# Mutating an antibody Fv against a Bacteroidota amino acid aminotransferase

Target amino acid aminotransferase: MKKLFILLCMTVSSFVASAQSANTFGKEINDKKAIEASALPAKMGDKTEMEAKVSGTVESVCQVKGCWMKVKLDNGETMRVMFKDYGFFVPKDIAGKTVVFEGEAQKKMVPVEHLQHYAKDAGQSKEEIAKITEPKQELTFIADGVLVK

Starting Fv, with VH and VL each numbered sequentially: VH: QVQLQESGPGLVKPSETLSLTCTVSGYSISYDSVWGWIRQPPGKGLEWIGSIDNNGMAAYNPSLKTRVTISVDTSKNQFSLKLSSVTAADTAVYYCARLEQPFLYESGSYTGPEDIWGQGTMVTVSS VL: QSALTQPPSASGSPGQSVTISCTGTSSDVEDFNYVSWYQQHPGKAPKLMIYEVSKRASGVPDRFSGSKSGNTASLTVSGLQAEDEADYYCSSLGSNIGPVFGGGTKLTVL

The predicted pose of the binder on its target:
Amino acid sequence: MKKLFILLCMTVSSFVASAQSANTFGKEINDKKAIEASALPAKMGDKTEMEAKVSGTVESVCQVKGCWMKVKLDNGETMRVMFKDYGFFVPKDIAGKTVVFEGEAQKKMVPVEHLQHYAKDAGQSKEEIAKITEPKQELTFIADGVLVK
Amino acid sequence: QVQLQESGPGLVKPSETLSLTCTVSGYSISYDSVWGWIRQPPGKGLEWIGSIDNNGMAAYNPSLKTRVTISVDTSKNQFSLKLSSVTAADTAVYYCARLEQPFLYESGSYTGPEDIWGQGTMVTVSS
Amino acid sequence: QSALTQPPSASGSPGQSVTISCTGTSSDVEDFNYVSWYQQHPGKAPKLMIYEVSKRASGVPDRFSGSKSGNTASLTVSGLQAEDEADYYCSSLGSNIGPVFGGGTKLTVL
Repeated sequence: MKKLFILLCMTVSSFVASAQSANTFGKEINDKKAIEASALPAKMGDKTEMEAKVSGTVESVCQVKGCWMKVKLDNGETMRVMFKDYGFFVPKDIAGKTVVFEGEAQKKMVPVEHLQHYAKDAGQSKEEIAKITEPKQELTFIADGVLVK
Repeated sequence: QVQLQESGPGLVKPSETLSLTCTVSGYSISYDSVWGWIRQPPGKGLEWIGSIDNNGMAAYNPSLKTRVTISVDTSKNQFSLKLSSVTAADTAVYYCARLEQPFLYESGSYTGPEDIWGQGTMVTVSS
Repeated sequence: QSALTQPPSASGSPGQSVTISCTGTSSDVEDFNYVSWYQQHPGKAPKLMIYEVSKRASGVPDRFSGSKSGNTASLTVSGLQAEDEADYYCSSLGSNIGPVFGGGTKLTVL
């Protein structure tokens, strides 16, 4: 109850916010014309950046303050979704729910050296690290707004 | 050993832009980490100015956000601070640091903080 | 931003224990576990002592301990030694994307 008023006090000091904003975080968005998250890699093609409105199922959420979420793609892959300027967060208990989010998809190539460094930091053995021989393409998303269904 | 060193002018005139650079040695700034600027006015407490991750996404203290830009130069293994429209209130020791940011890591990849701070550089705002 | 409130000073004699408090909101302290403590000697950069409320940073002696109860986090320094004389800052990641610091406590060893 009080949390909804905090989220809306920034827009107009003279009005009380409605409950309609409870499932929307950051920029107000709707669920119309969203592409499915599993289709996003194909729709990007060779682009390294693309604006999109995306719908998908949440696999996991940052348990510290909800400052990122992982959205399911095909073949057990996920996409990390971050929130523009860290200006808003999502609820920590939304794993398994459908979300709609709008913003910019990004692709980058992570070099072998970086992957090996991360594996070493995670405590993997020299044998496991040596098996990392190929760079990995990483798909991420910076959302301006999120609608939790 | 990982070391951070601040550099830049120690004196800045009011209304101008304070500009500092942090040089990182012994660690690639391109790896997953969070790089921050913190300041401390003489005789006063610590204030976080802002941070930037290795992907170039920055976050800023809301009280300073309209005047602050933090950027990364991976080719020089450096990150920088620009603070515009300075006043005497911006006189402080400025620290660069590798900061604790557990919520930017996935569960299982956070192994505890290894906070590393530069020695600090005094910036005085005076005409 | 919510402030973390610390006493401006604390003192104890060598060998005694001193506790420094850090009071904040529920989002900064009670409901959040990323509360840290920093030690700062004059002219030096802050040094991380405690993270995640109660975990000691690498190389920090076990006479430094952290805890919380309600909206108050606490740093306890037992077996007080002369080199413990410093400024101590709490911080939290709960109310901002970056750390919010307390005002600091000057610890004097009598």

All structures and binding effects here are computed and await experimental confirmation.

## VH N55Y and VH E106D

VH N55, in CDR-H2, hydrogen-bonds to target K108. VH E106, in CDR-H3, lies against target W68 and forms a salt bridge with K70. In this mutant, predicted recognition of the target is better, and it becomes the template, the best design so far and the basis for further mutations.

VH Y55 rests on target R80, M82 and T140, while VH D106 keeps the salt bridge but leaves W68. The ring's broader contact may outweigh the lost hydrogen bond, though either mutation could be responsible.

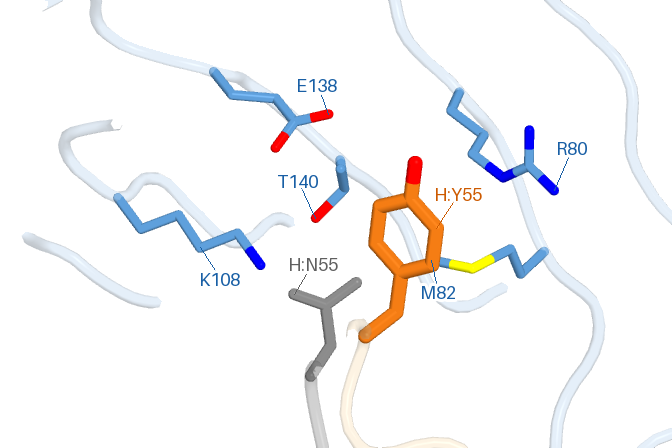
VH N55Y near target R80, M82, K108 and T140, with the old side chain gray, the new one orange and target residues blue. Each close-up shows one of several predicted models, with close polar atoms joined by dashes; the discussion ignores those that don't recur across predictions.

## VL Y34W and VL S95N

VL Y34, in CDR-L1, contacts target V64, and VL S95, in CDR-L3, grazes target K65. Computationally, the mutant binds less favorably than the template and is dropped.

Both replacements keep those contacts, but VL I97 loses target Y86 and F89. Extra bulk may shift the light chain.

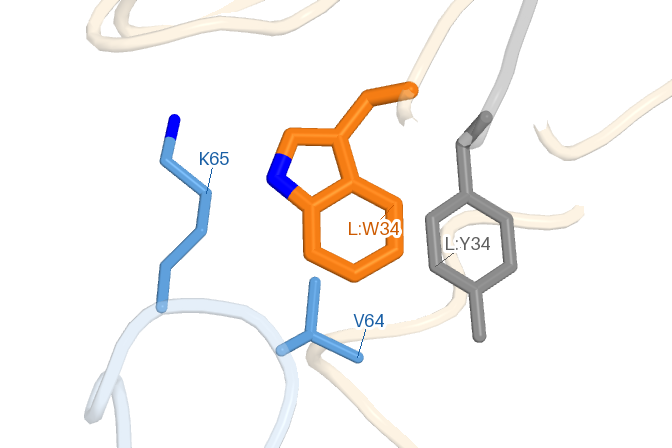
VL Y34W near target V64 and K65.

## VH D32N and VH N54R

VH D32, in CDR-H1, lies against target Y118, while VH N54 scarcely reaches target K108. In this model, the mutant appears better at binding and becomes the template.

VH N32 only brushes Y118, but VH R54 packs against it, hydrogen-bonds to it and forms a salt bridge with target E138. These gains, perhaps with the removal of the aspartate's charge, may offset arginine's proximity to the positive K108.

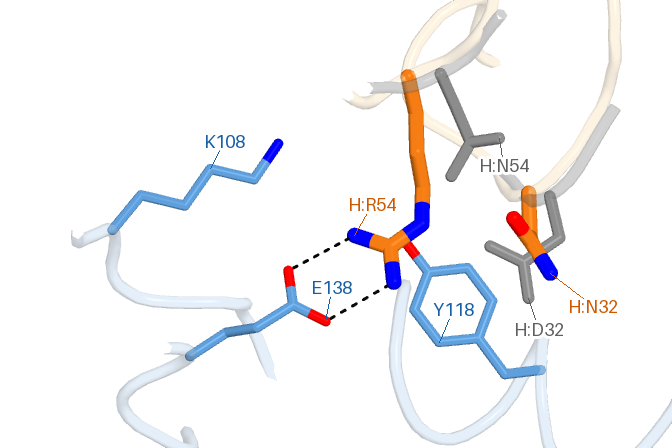
VH N54R and D32N near target K108, Y118 and E138.

## VH T111R and VL F32M

VH T111, in CDR-H3, grazes target D121, and VL F32 rests on target V64. The pair is predicted to strengthen binding, and both mutations enter the template.

VH R111 now lies against D121, VL M32 largely withdraws from V64, and VH F103 gains target C62. A positive side chain plausibly suits the acidic D121, although no salt bridge appears.

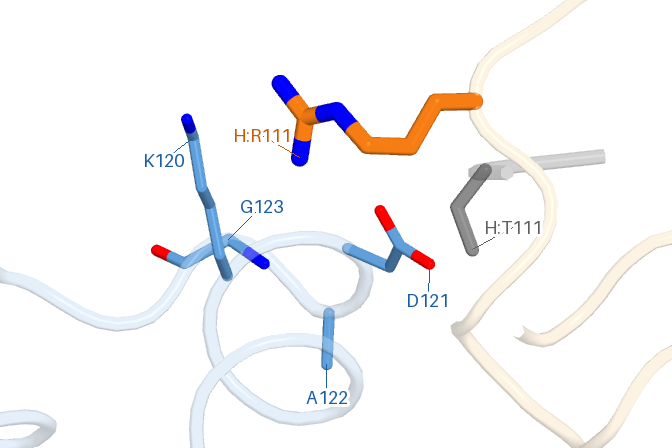
VH T111R near target K120, D121 and A122.

## VH Y27E and VH L104T

VH Y27 packs against and hydrogen-bonds to target H117. VH L104 contacts target Y86 and makes a backbone hydrogen bond to R80. These mutations disfavor modelled binding and are discarded.

VH E27 hardly reaches H117, and VH T104 keeps the backbone bond but loses Y86. Both smaller, more polar residues probably leave target rings less well covered.

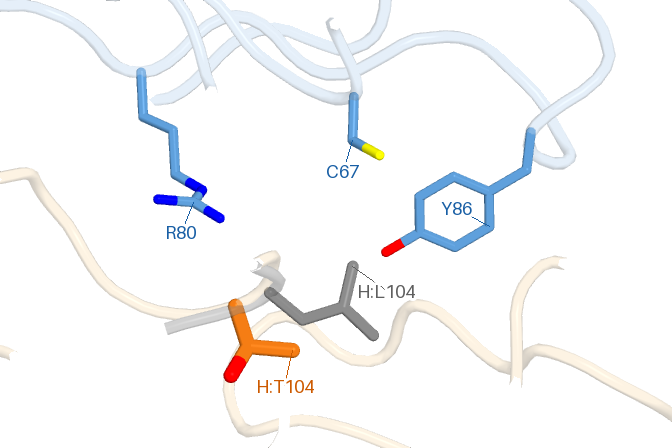
VH L104T near target C67, R80 and Y86.

## VH R54W and VH S109Y

VH R54 engages target Y118 and E138, while VH S109 skims target D121. Predicted recognition remains intact, with no clear gain, so the template stays.

VH W54 gives up both partners, but VH Y109 settles against Y118 and VH Y55 hydrogen-bonds to E138. Other residues seem able to take over the arginine's roles.

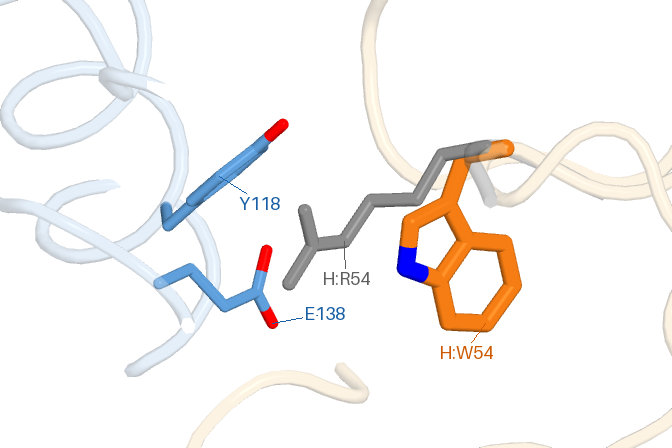
VH R54W near target Y118 and E138.

## VH Y31M and VL S95T

VH Y31 lies against H114 and H117 on a target helix, and VL S95 grazes target K65. The mutant's computed binding compares unfavorably with the template's, and it is set aside.

VH M31 retains both histidines, and VL T95 adds a backbone hydrogen bond to K65. However, VH F103 loses target C62 and VL I97 loses target C67. Flexible methionine may fit the histidines less well than tyrosine does.

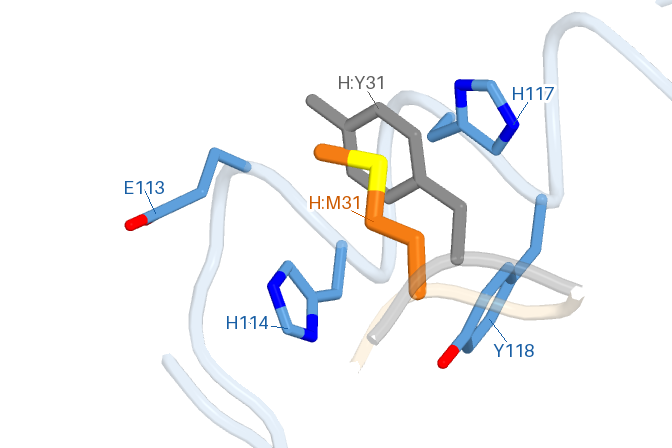
VH Y31M near target H114, H117 and Y118.

## VH Y31F and VL Y34S

VH Y31 covers target H114 and H117, and VL Y34 covers target V64. In the model, this mutant appears worse at binding and is not kept.

VH F31 still meets both histidines, whereas VL S34 makes no lasting contact. Uncovering the hydrophobic valine is one likely cost, and losing the hydroxyl at VH 31 may be another.

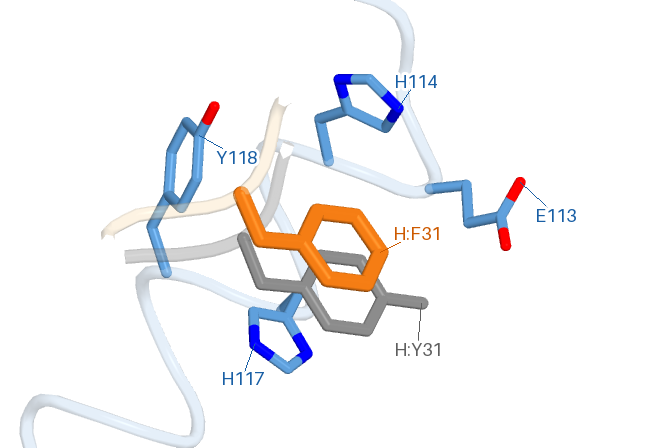
VH Y31F near target H114, H117 and Y118.

## VH D53Y and VH Y105E

VH D53 lightly touches target R80 and Y86, as VH Y105 does target W68 and R80. The pair is predicted to weaken binding, so the template stands.

VH Y53 gains packing against Y86, while VH E105 remains peripheral. VH Y55 loses R80, and VH R54 stops packing against target Y118 and approaches the like-charged R80. The added ring may disturb its CDR-H2 neighbors.

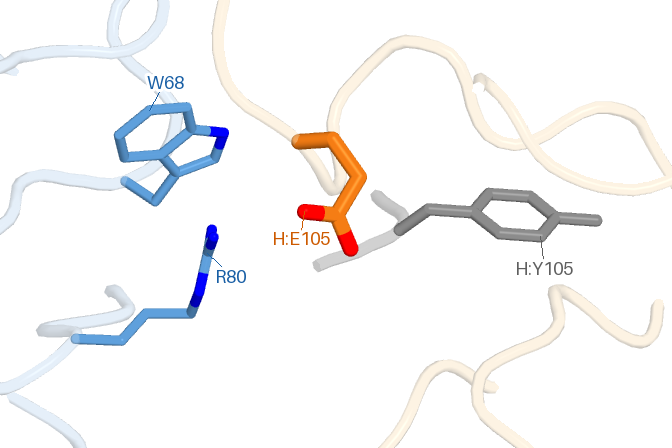
VH Y105E near target W68 and R80, with the old binder superimposed on the new pose.

## VH R54Q and VH Y55G

VH R54 engages target Y118 and E138, and VH Y55 covers target R80, M82 and T140. These mutations strongly disfavor modelled binding and are discarded.

Neither replacement keeps a stable contact. Stripping both side chains probably costs CDR-H2 much of its grip, with nothing to compensate.

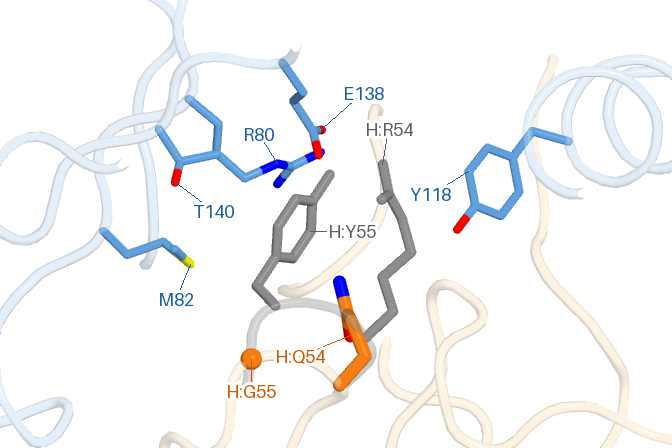
VH Y55G and R54Q near target R80, M82, Y118, E138 and T140.

## VH N32Y and VH Y55N

In the current template, VH N32 lies against target Y118, and VH Y55 against target R80, M82 and T140. Predicted recognition by the mutant is far poorer, and it is dropped.

VH Y32 keeps Y118, though VH R54 no longer packs there. VH N55 recovers its hydrogen bond to target K108 but abandons the tyrosine's patch. This again suggests that a ring suits VH 55, although crowding at Y118 could contribute.

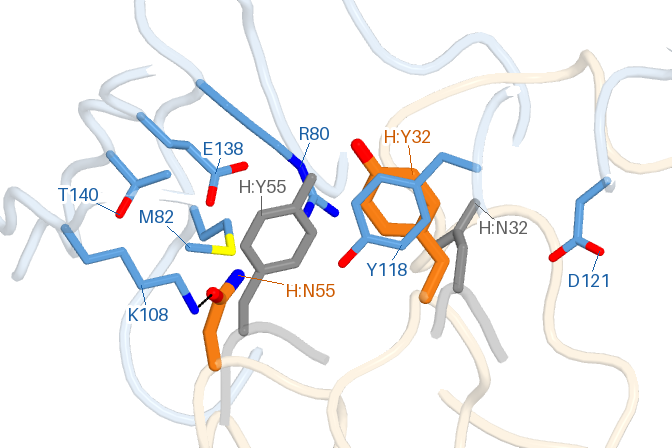
VH Y55N and N32Y near target R80, M82, K108, Y118 and T140.

## VH S28Y and VH A58W

VH S28 just reaches target H114, and VH A58 just reaches target Y86. Computationally, the mutant binds less favorably, leaving the template in place.

Neither ring makes more than glancing contact, while VH S30 gains a hydrogen bond to H114. The contacts do not explain the decline.

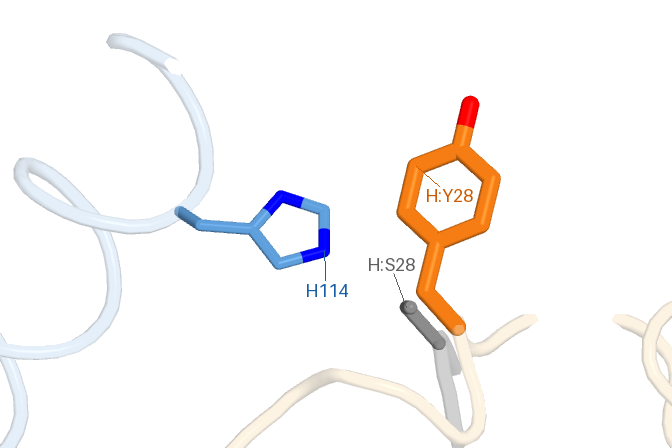
VH S28Y near target H114.

## VH M57F and VL Y34F

VH M57 sits against target M82, Y86 and I142, and VL Y34 against target V64. In this model, the mutant appears no better or worse at binding, so the template is retained.

Each phenylalanine keeps its predecessor's contacts. Both sites seem to need mainly nonpolar surface, and the hydroxyl at VL 34 looks dispensable.

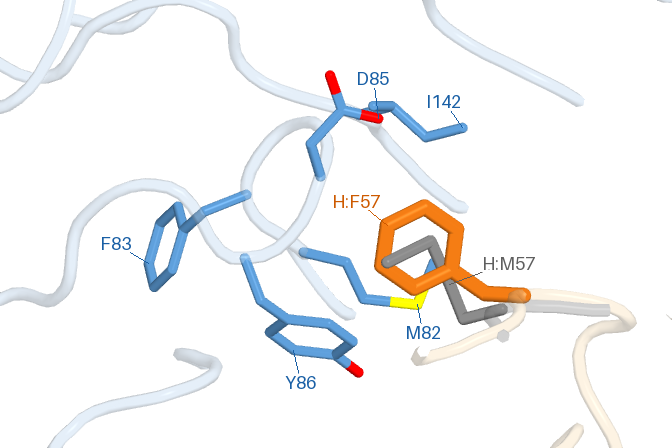
VH M57F near target M82, Y86 and I142.

## VH Y31N and VH N32K

VH Y31 contacts target H114 and H117, while VH N32 contacts target Y118. The pair is predicted to weaken binding greatly and is not adopted.

VH N31 hydrogen-bonds to H117 but loses H114, and VH K32 hardly meets Y118. A polar bond seems a poor exchange for broad coverage of this helix.

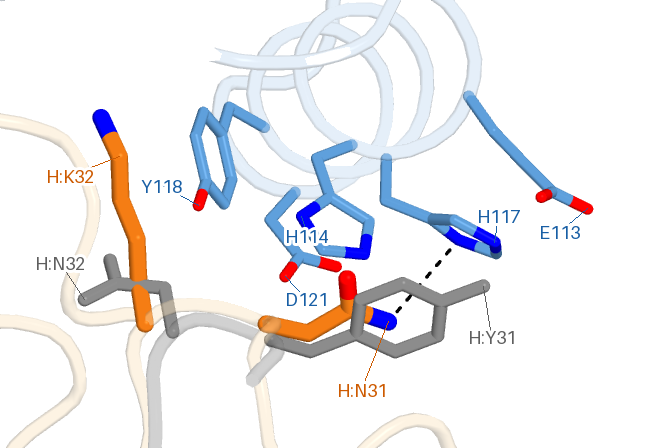
VH Y31N and N32K near target H114, H117 and Y118.

## VH Y31S and VH R111Y

VH Y31 rests on target H114 and H117, and VH R111 on target D121. These mutations heavily disfavor modelled binding, and the template is unchanged.

VH S31 loses both histidines, VH Y111 only skims D121, and VH L104 loses its backbone bond to target R80. Loosening the hold on the helix at both sites probably contributes.

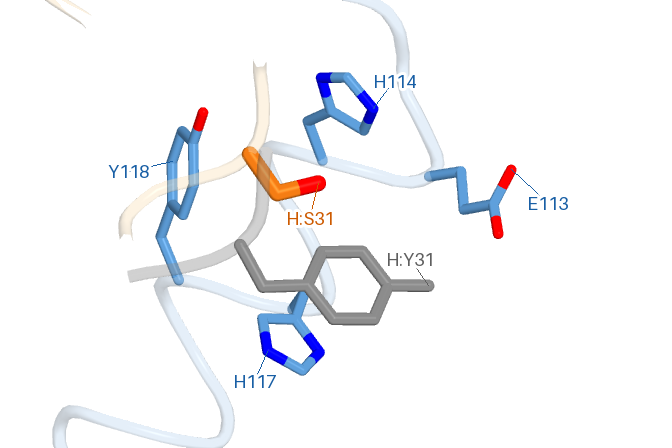
VH Y31S near target H114, H117 and Y118.

## VH Y31F and VH N32R

VH Y31 meets target H114 and H117, beside VH N32 on target Y118. Predicted recognition is poorer in this mutant, which is set aside.

VH F31 keeps both histidines and adds target E113, VH R32 keeps Y118, and VH F103 loses target C62. These contacts offer little explanation; the missing hydroxyl or the added charge could matter.

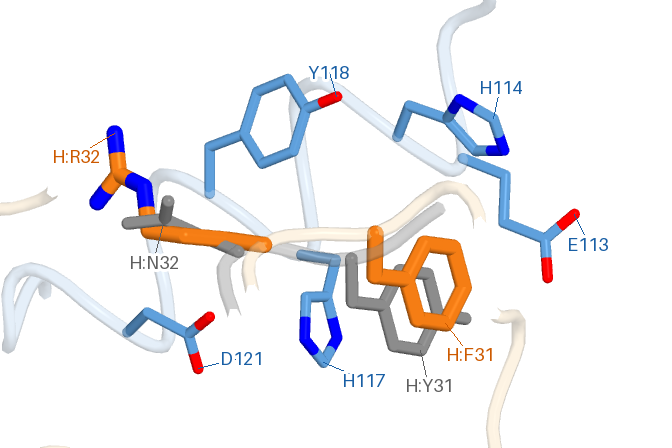
VH Y31F and N32R near target E113, H114, H117 and Y118.

## The final design

The best design carries VH D32N, N54R, N55Y, E106D and T111R, with VL F32M. It is predicted to bind far better than the starting Fv, with a confidently modelled interface.

Final sequence: VH: QVQLQESGPGLVKPSETLSLTCTVSGYSISYNSVWGWIRQPPGKGLEWIGSIDRYGMAAYNPSLKTRVTISVDTSKNQFSLKLSSVTAADTAVYYCARLEQPFLYDSGSYRGPEDIWGQGTMVTVSS VL: QSALTQPPSASGSPGQSVTISCTGTSSDVEDMNYVSWYQQHPGKAPKLMIYEVSKRASGVPDRFSGSKSGNTASLTVSGLQAEDEADYYCSSLGSNIGPVFGGGTKLTVL

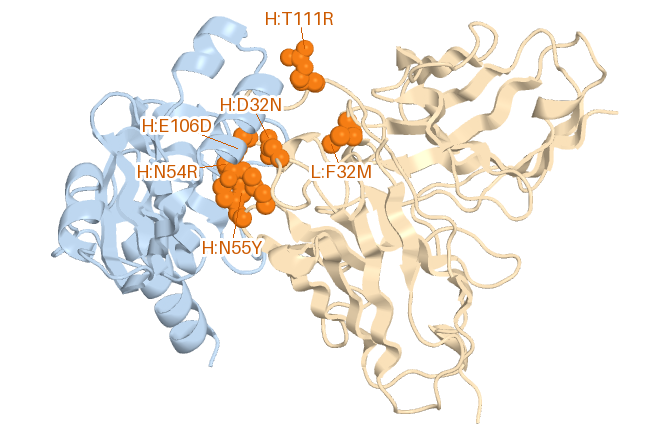
The whole final complex, with the target pale blue, the Fv pale orange and side chains that differ from the start as orange spheres.

## What the target wants from a binder

Along the target helix, the predictions favor tyrosines at VH 27 and 31, covering H117 and H114, and the modestly sized asparagine at VH 32 against Y118. Every mutant replacing VH Y31 fares worse, even with phenylalanine, though each carries a second mutation. Arginine suits VH 111 beside target D121, and VH 54 between target Y118 and E138, where other residues may substitute for it.

On the target's strands, the predictions favor tyrosine at VH 55 over R80, M82 and T140, and methionine or phenylalanine at VH 57 against M82, I142 and the loop residue Y86. Acidic VH D106 pairs with a basic target residue, R80 in the final model.

The target's loops take hydrophobic side chains: VH F103 on C62, V64, K65 and C67, VH L104 on Y86, VL I97 on C67, Y86 and F89, and tyrosine or phenylalanine at VL 34 on V64. CDR-L3 adds backbone hydrogen bonds to target K65.

The predictions argue against trading these aromatic and hydrophobic contacts for small or polar residues, and against assuming that a bulky ring at the interface edge will help.